Biochemist: The target is a PE domain-containing protein from Corynebacterium pyruviciproducens, possibly just one domain of it.

Target sequence: MRIETGGAHRSLKRLRAELEALIEELHGSAPTVTSDMLGEGFASQAGIIVQQLHAIHEENIRRAEAFLEAVTRADEQVTQFERQDEEHSEVLAGVDGGGEA

Starting design, an 86-residue minibinder: SLIRTIEQQFRLMALEIKANGGSASPEMVEKQAEMVKAVIEIIKENSSDPKAEVEELIESFEEFLRELGIDDETVEEYKREFRAAA

The two are predicted to dock like this:
Amino acid sequence: MRIETGGAHRSLKRLRAELEALIEELHGSAPTVTSDMLGEGFASQAGIIVQQLHAIHEENIRRAEAFLEAVTRADEQVTQFERQDEEHSEVLAGVDGGGEA
Amino acid sequence: SLIRTIEQQFRLMALEIKANGGSASPEMVEKQAEMVKAVIEIIKENSSDPKAEVEELIESFEEFLRELGIDDETVEEYKREFRAAA
């Protein structure tokens, strides 16, 4: 296993923070142009642009939230490795305890 | 706005690539540059201030490339290409 849990944890926390900030911005900057052309199926240049903005915006939200979920799970796994590694060190110390005098 | 939405897409892509090992392929960068050129055409036909919006889009792409660690010479080549397309 080549995972450096301390470095991975810091990188994941930084990525998580950046994603959370981006997701907050995405939710706060939803396209407010609600052309009456939405859902009409009429292809005008303005309507096409509005539909593209909404589609890209929704895709960005979906991808960013899925990505945050994946990063969160990865960070939980790194945390579990850190906990397991600490427990193994304590067990090994207990097994060797008294012999080092 | 269209530019803000695309800027947010670039930020998300940069985060995804950095999480995946930290470098963008030249193929992916070219695909994004093609998208930028397509958006420039939309701006030219639909914007009341195409030059300002094109420059804003170019700056967003420049930031995207710099986040990916792409060298200044390559960034300037793309910027020149986009300005020529405008």

How does it sit?

Structural biologist: Every structure and binding effect we discuss is inferred by computation, not observed. The binder lays its first helix along a largely helical surface. Its Leu12 rests against target Leu22, Asn60 and Ala64, its Arg11 forms a salt bridge with target Glu25, and its Glu16 forms another with target Arg63. From the second helix, binder Ile42 meets target Ile49. This design is our template until a candidate improves on it.

Biochemist: What do T5D, L15V and E16K do together?

Structural biologist: They are predicted to diminish binding. In the template, binder Thr5 grazes target Leu53, Ile56, His57 and Asn60, binder Leu15 lies against target Leu15 and Glu18, and binder Glu16 pairs with target Arg63. The candidate has no reliable placement. Lysine could repel that arginine, but the replacements can't be judged separately.

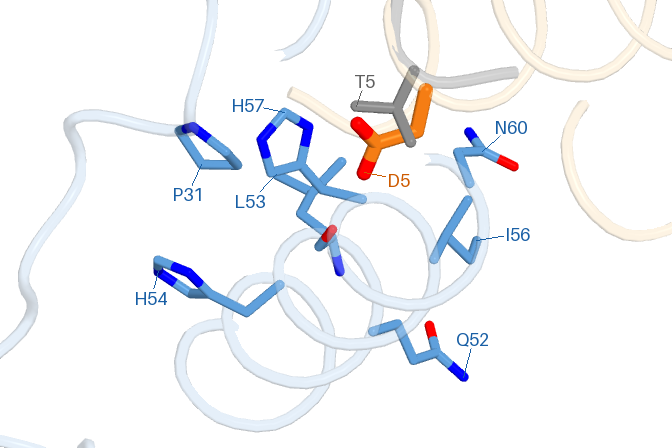
T5D near target Leu53, Ile56, His57 and Asn60, with the candidate laid onto the template's pose, the old side chain gray, the new one orange and target residues blue. The close-ups each come from a single predicted structure, whose polar contacts are dashed; the discussion ignores those that don't recur across predictions.

Biochemist: And R4L, in the first helix?

Structural biologist: Predicted binding is essentially unchanged. The binder's arginine leans on Ser29 in a target loop, while leucine only brushes it. That contact seems to matter little, and the template keeps Arg4.

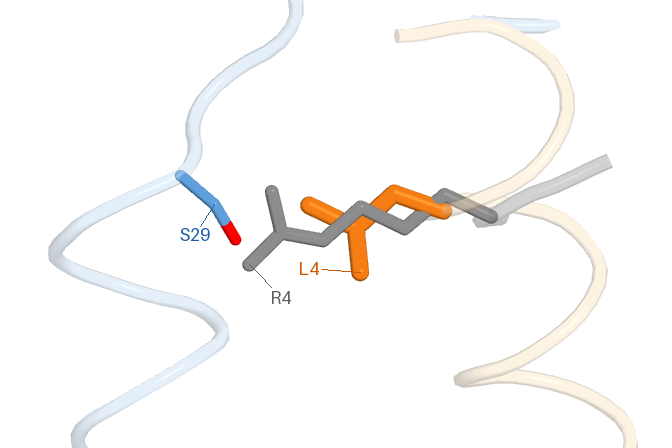
R4L beside target Ser29.

Biochemist: How about L2A?

Structural biologist: That is a predicted gain, and it becomes the template. Alanine still reaches target Leu53, as leucine does. The contacts don't explain the improvement, though a small side chain may let the start of the helix settle more easily.

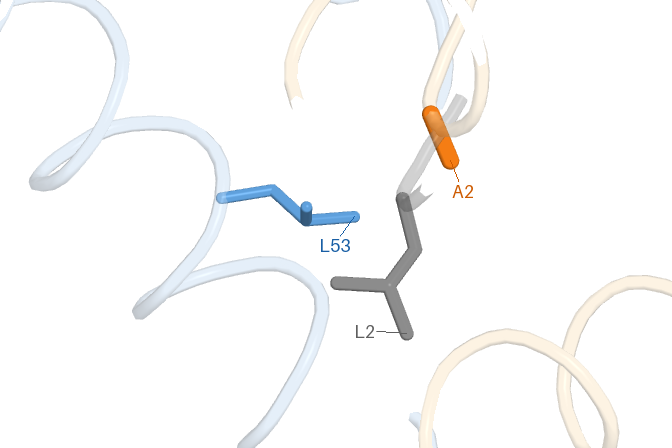
L2A beside target Leu53.

Biochemist: What happens with Q8F?

Structural biologist: It is expected to hurt. Binder Gln8 sits against target Leu22 and Leu26 and hydrogen-bonds to target Ser29. Phenylalanine touches those residues and target Glu25, and binder Glu45 picks up target Phe42, but the hydrogen bond is gone. The rigid ring may fit too awkwardly to make up for it.

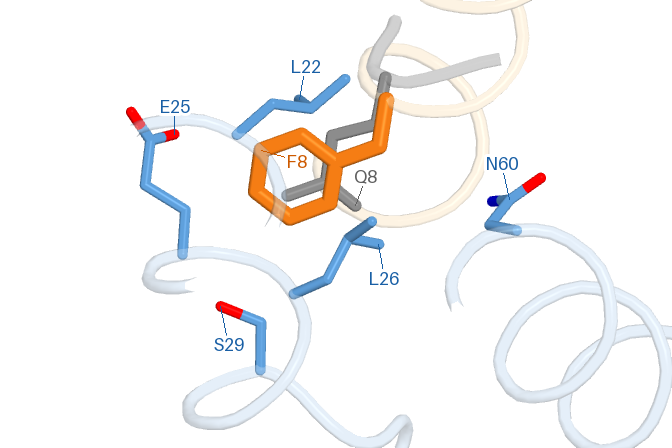
Q8F with target Leu22, Glu25, Leu26, Ser29 and Asn60.

Biochemist: Suppose T5L, R11Y and E16V are combined.

Structural biologist: The candidate is far less likely to bind, by the model, and its position on the target is uncertain. It alters binder Thr5, now nestled against target Ile56 and His57, and removes the charges that pair with target Glu25 and Arg63. Losing both salt bridges is a plausible cause, though nothing is isolated.

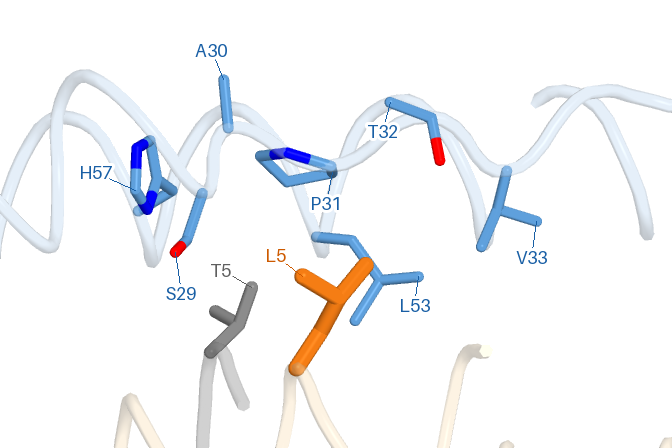
T5L near target Ser29, Pro31, Val33, Leu53 and His57.

Biochemist: What about I42L, in the second helix?

Structural biologist: It is predicted to boost binding, so it is carried forward. Isoleucine meets only target Ile49, whereas leucine also reaches target Ala46 and Val50. The two are the same size, but leucine branches farther from the backbone, which probably suits this nonpolar patch better.

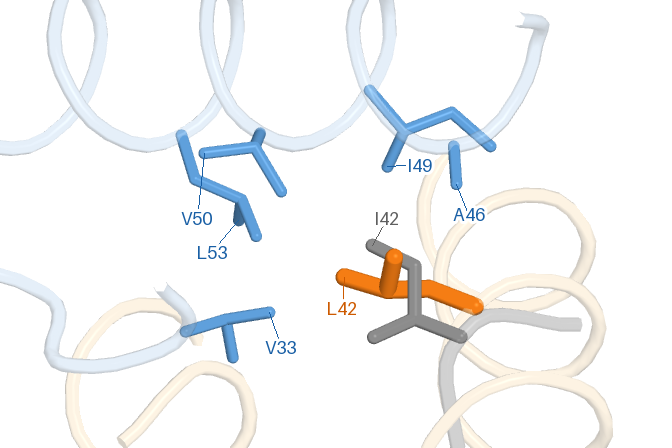
I42L with target Val33, Ala46, Ile49, Val50 and Leu53.

Biochemist: How do S1L, L12Y and M35L fare as a set?

Structural biologist: They bring a large predicted loss, with no dependable pose. In the template, binder Ser1 makes a backbone hydrogen bond to target Thr32, and binder Met35 skims target Ile56. Binder Leu12 is tucked among target Leu22, Asn60, Arg63 and Ala64. Tyrosine might be too big there, but either other replacement could contribute.

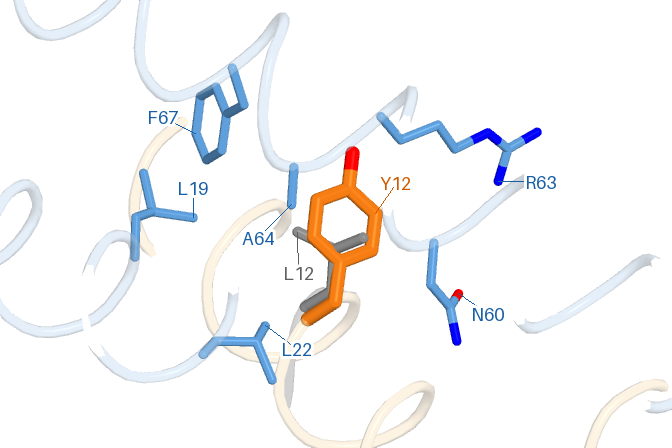
L12Y among target Leu19, Leu22, Asn60, Arg63, Ala64 and Phe67.

Biochemist: And R11L by itself?

Structural biologist: It is expected to reduce affinity. Binder Arg11 both lies against target Leu22 and pairs with target Glu25. Leucine keeps only the nonpolar contact, and binder Leu15 slips off target Glu18 and Leu19. The salt bridge may help hold this stretch of helix in place.

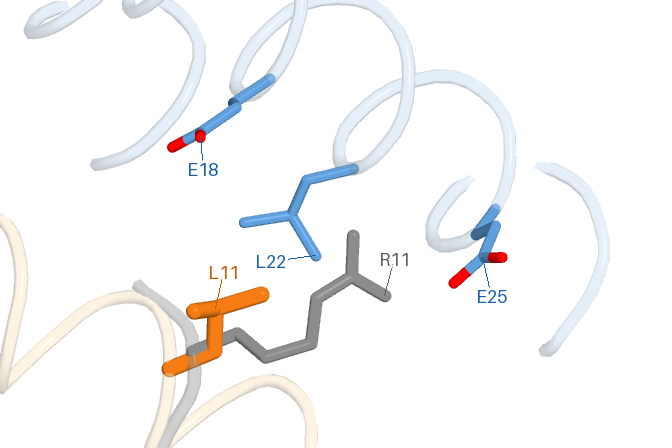
R11L with target Glu18, Leu22 and Glu25.

Biochemist: What does I6G do?

Structural biologist: It is predicted to diminish binding sharply. Binder Ile6 presses on target Leu53, while glycine makes no lasting contact, and binder Leu42 loses target Ala46 too. Glycine probably leaves a gap, and its flexibility may loosen the helix.

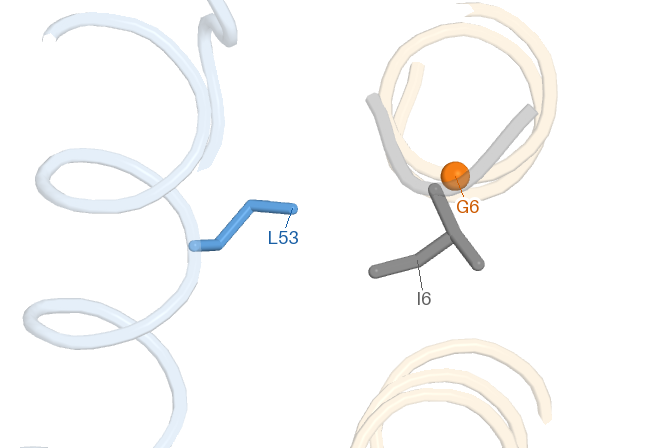
I6G beside target Leu53.

Biochemist: Then L15Q?

Structural biologist: The model makes this candidate much less likely to bind and cannot place it with confidence. The binder's leucine covers target Leu15, Glu18 and Leu19. Glutamine's polar amide is presumably a poor partner for the target's leucines.

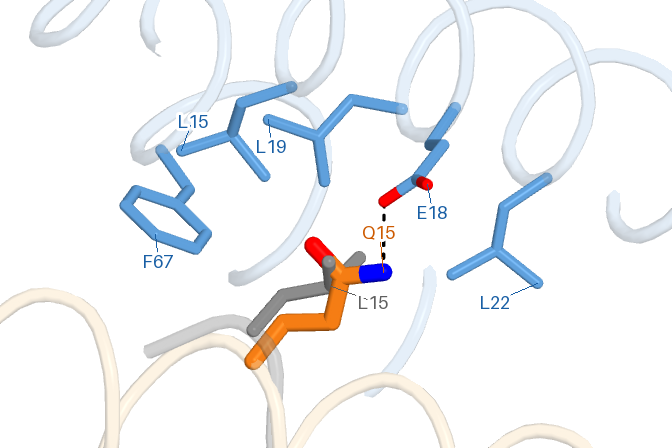
L15Q near target Leu15, Glu18, Leu19, Leu22 and Phe67.

Biochemist: What if A2L, L42I and E45K go in together?

Structural biologist: They are expected to hurt considerably. Binder Leu2 touches target Val33 and Leu53, where the template's alanine now only grazes Leu53. Binder Ile42 keeps target Ile49 but gives up Ala46 and Val50, and binder Lys45 loses the glutamate's faint touch on target Ala46. Two earlier predicted gains are undone at once, so the lysine's share is unclear.

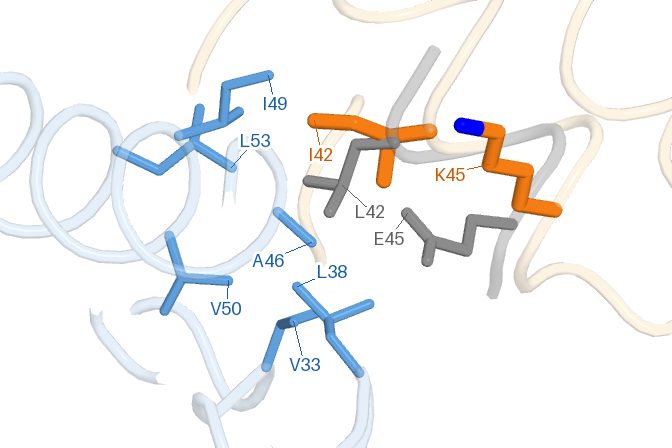
L42I and E45K near target Leu38, Ala46, Ile49, Val50 and Leu53.

Biochemist: How does R11N come out?

Structural biologist: As a predicted loss. Asparagine, short and neutral, holds neither target Leu22 nor Glu25. Binder Arg4 and Gln8 pick up that glutamate, but binder Leu15 loses target Leu19. Taken with the leucine result, this suggests position 11 benefits from both arginine's reach and its charge.

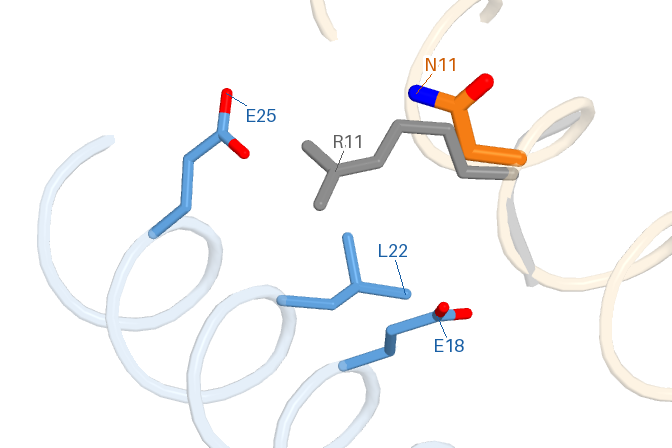
R11N with target Glu18, Leu22 and Glu25.

Biochemist: And A2I?

Structural biologist: Affinity is expected to drop. The binder's isoleucine leans on target Val33 in place of alanine's light contact with target Leu53. Both leucine and isoleucine trail alanine here, so extra bulk seems unwelcome even when it finds a partner.

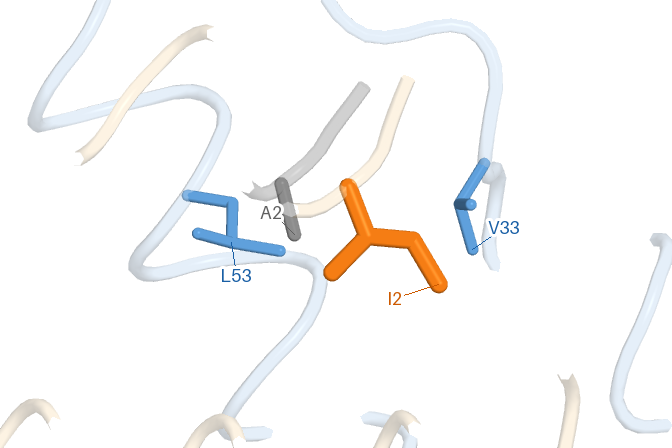
A2I with target Val33 and Leu53.

Biochemist: What is the effect of E16W?

Structural biologist: It makes the design less likely to bind, by the model. Tryptophan rests on target Phe67, as the binder's glutamate does, but cannot form the salt bridge with target Arg63. An aromatic contact apparently doesn't compensate for the charge pair.

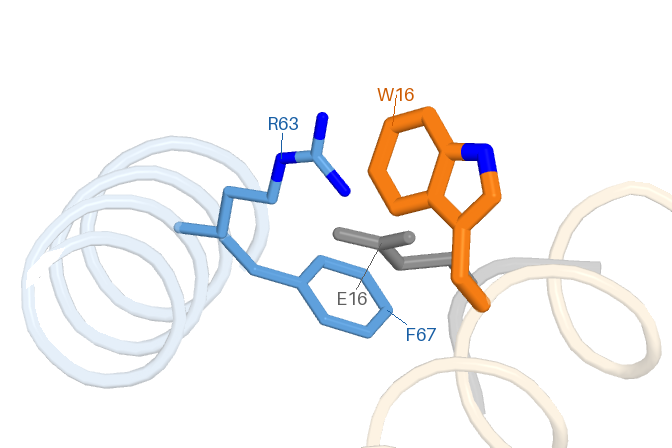
E16W with target Arg63 and Phe67.

Biochemist: Where does Q9Y lead?

Structural biologist: To a large predicted loss. Binder Gln9 fits against target Ile56 and Asn60, and tyrosine keeps only Ile56. Farther off, binder Leu15 loses target Glu18 and Leu19, while binder Leu42 trades target Ala46 for Leu38. Such scattered changes suggest that the ring shifts the whole binder.

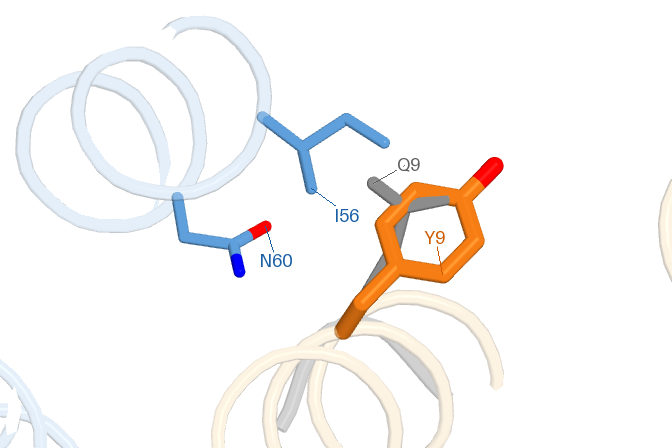
Q9Y with target Ile56 and Asn60.

Biochemist: What about I6H, L12M and E16R in one candidate?

Structural biologist: They are expected to reduce affinity greatly, and no convincing pose emerges. Histidine puts a polar ring where binder Ile6 meets target Leu53, methionine replaces the well-enclosed binder Leu12, and arginine brings a like charge toward target Arg63. Any of these could be responsible.

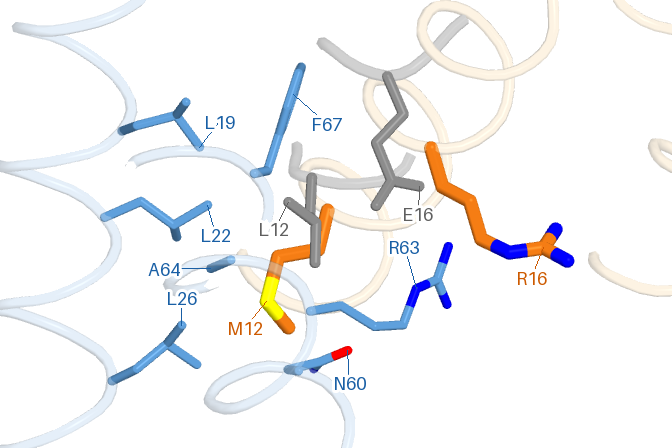
L12M and E16R near target Leu22, Asn60, Arg63, Ala64 and Phe67, with the candidate laid onto the template's pose.

Biochemist: And the combination of Q8L, M35L and E41L?

Structural biologist: It is expected to enhance affinity and becomes the template. Binder Leu8 gives up the hydrogen bond to target Ser29 but lies against target Leu22, Glu25 and Leu26. Binder Leu35 sits more firmly on target Ile56 than methionine does, and binder Leu41 brushes target Gln45, where glutamate has no steady partner. Binder Arg4 gains a salt bridge to target Glu25, although binder Leu15 loses target Leu19 and binder Leu42 loses target Ala46.

Better nonpolar packing may explain the result, but no single replacement can take the credit. The Ser29 hydrogen bond looks dispensable, so phenylalanine's trouble at position 8 may lie in its shape.

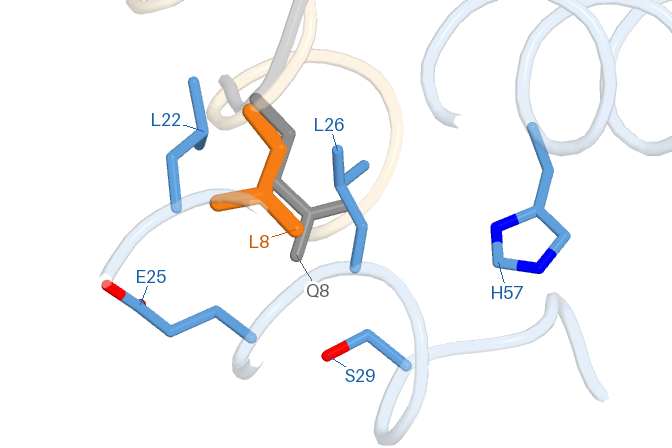
Q8L with target Leu22, Glu25, Leu26, Ser29 and His57.

Biochemist: Which design is best overall?

Structural biologist: That one, carrying L2A, Q8L, M35L, E41L and I42L. It is far more likely to bind than the starting design, by the model, and its interface is predicted with confidence.

Final sequence: SAIRTIELQFRLMALEIKANGGSASPEMVEKQAELVKAVILLIKENSSDPKAEVEELIESFEEFLRELGIDDETVEEYKREFRAAA

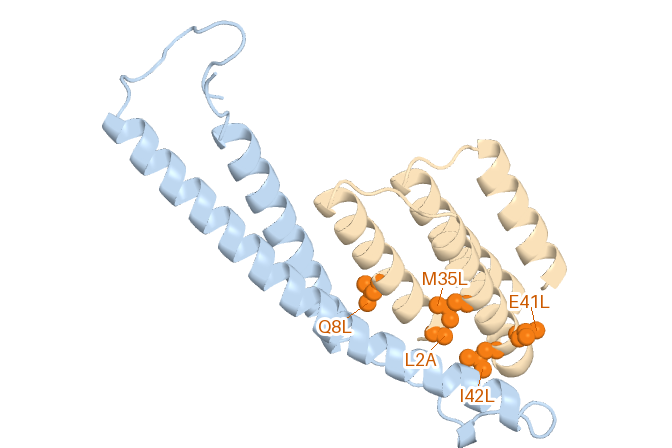
The whole final complex, with the target pale blue, the binder pale orange and side chains that differ from the start as orange spheres.

Biochemist: So what does this target want from a binder?

Structural biologist: The predictions favor a helix that combines closely fitted aliphatic side chains with complementary charges. On the binder, that means Ile6 against target Leu53, Leu12 between target Leu22 and Ala64, and leucine at 15 near target Glu18, although position 12 is only ever changed alongside others. Binder Arg11 should pair with target Glu25, and binder Glu16 with target Arg63. Position 2 does best small, and Gln9 suits target Ile56 and Asn60.

In the second helix, the predictions favor leucine at 42, against target Ile49 and Val50. Leucines at binder positions 8, 35 and 41 are supported only as a group.

They argue against bulk at binder position 2, glycine at 6, a polar residue such as glutamine at 15, and giving up the charge at 11 or 16. The aromatic rings tried singly at 8, 9 and 16 all bring predicted losses, so fit appears to matter more here than added hydrophobic surface.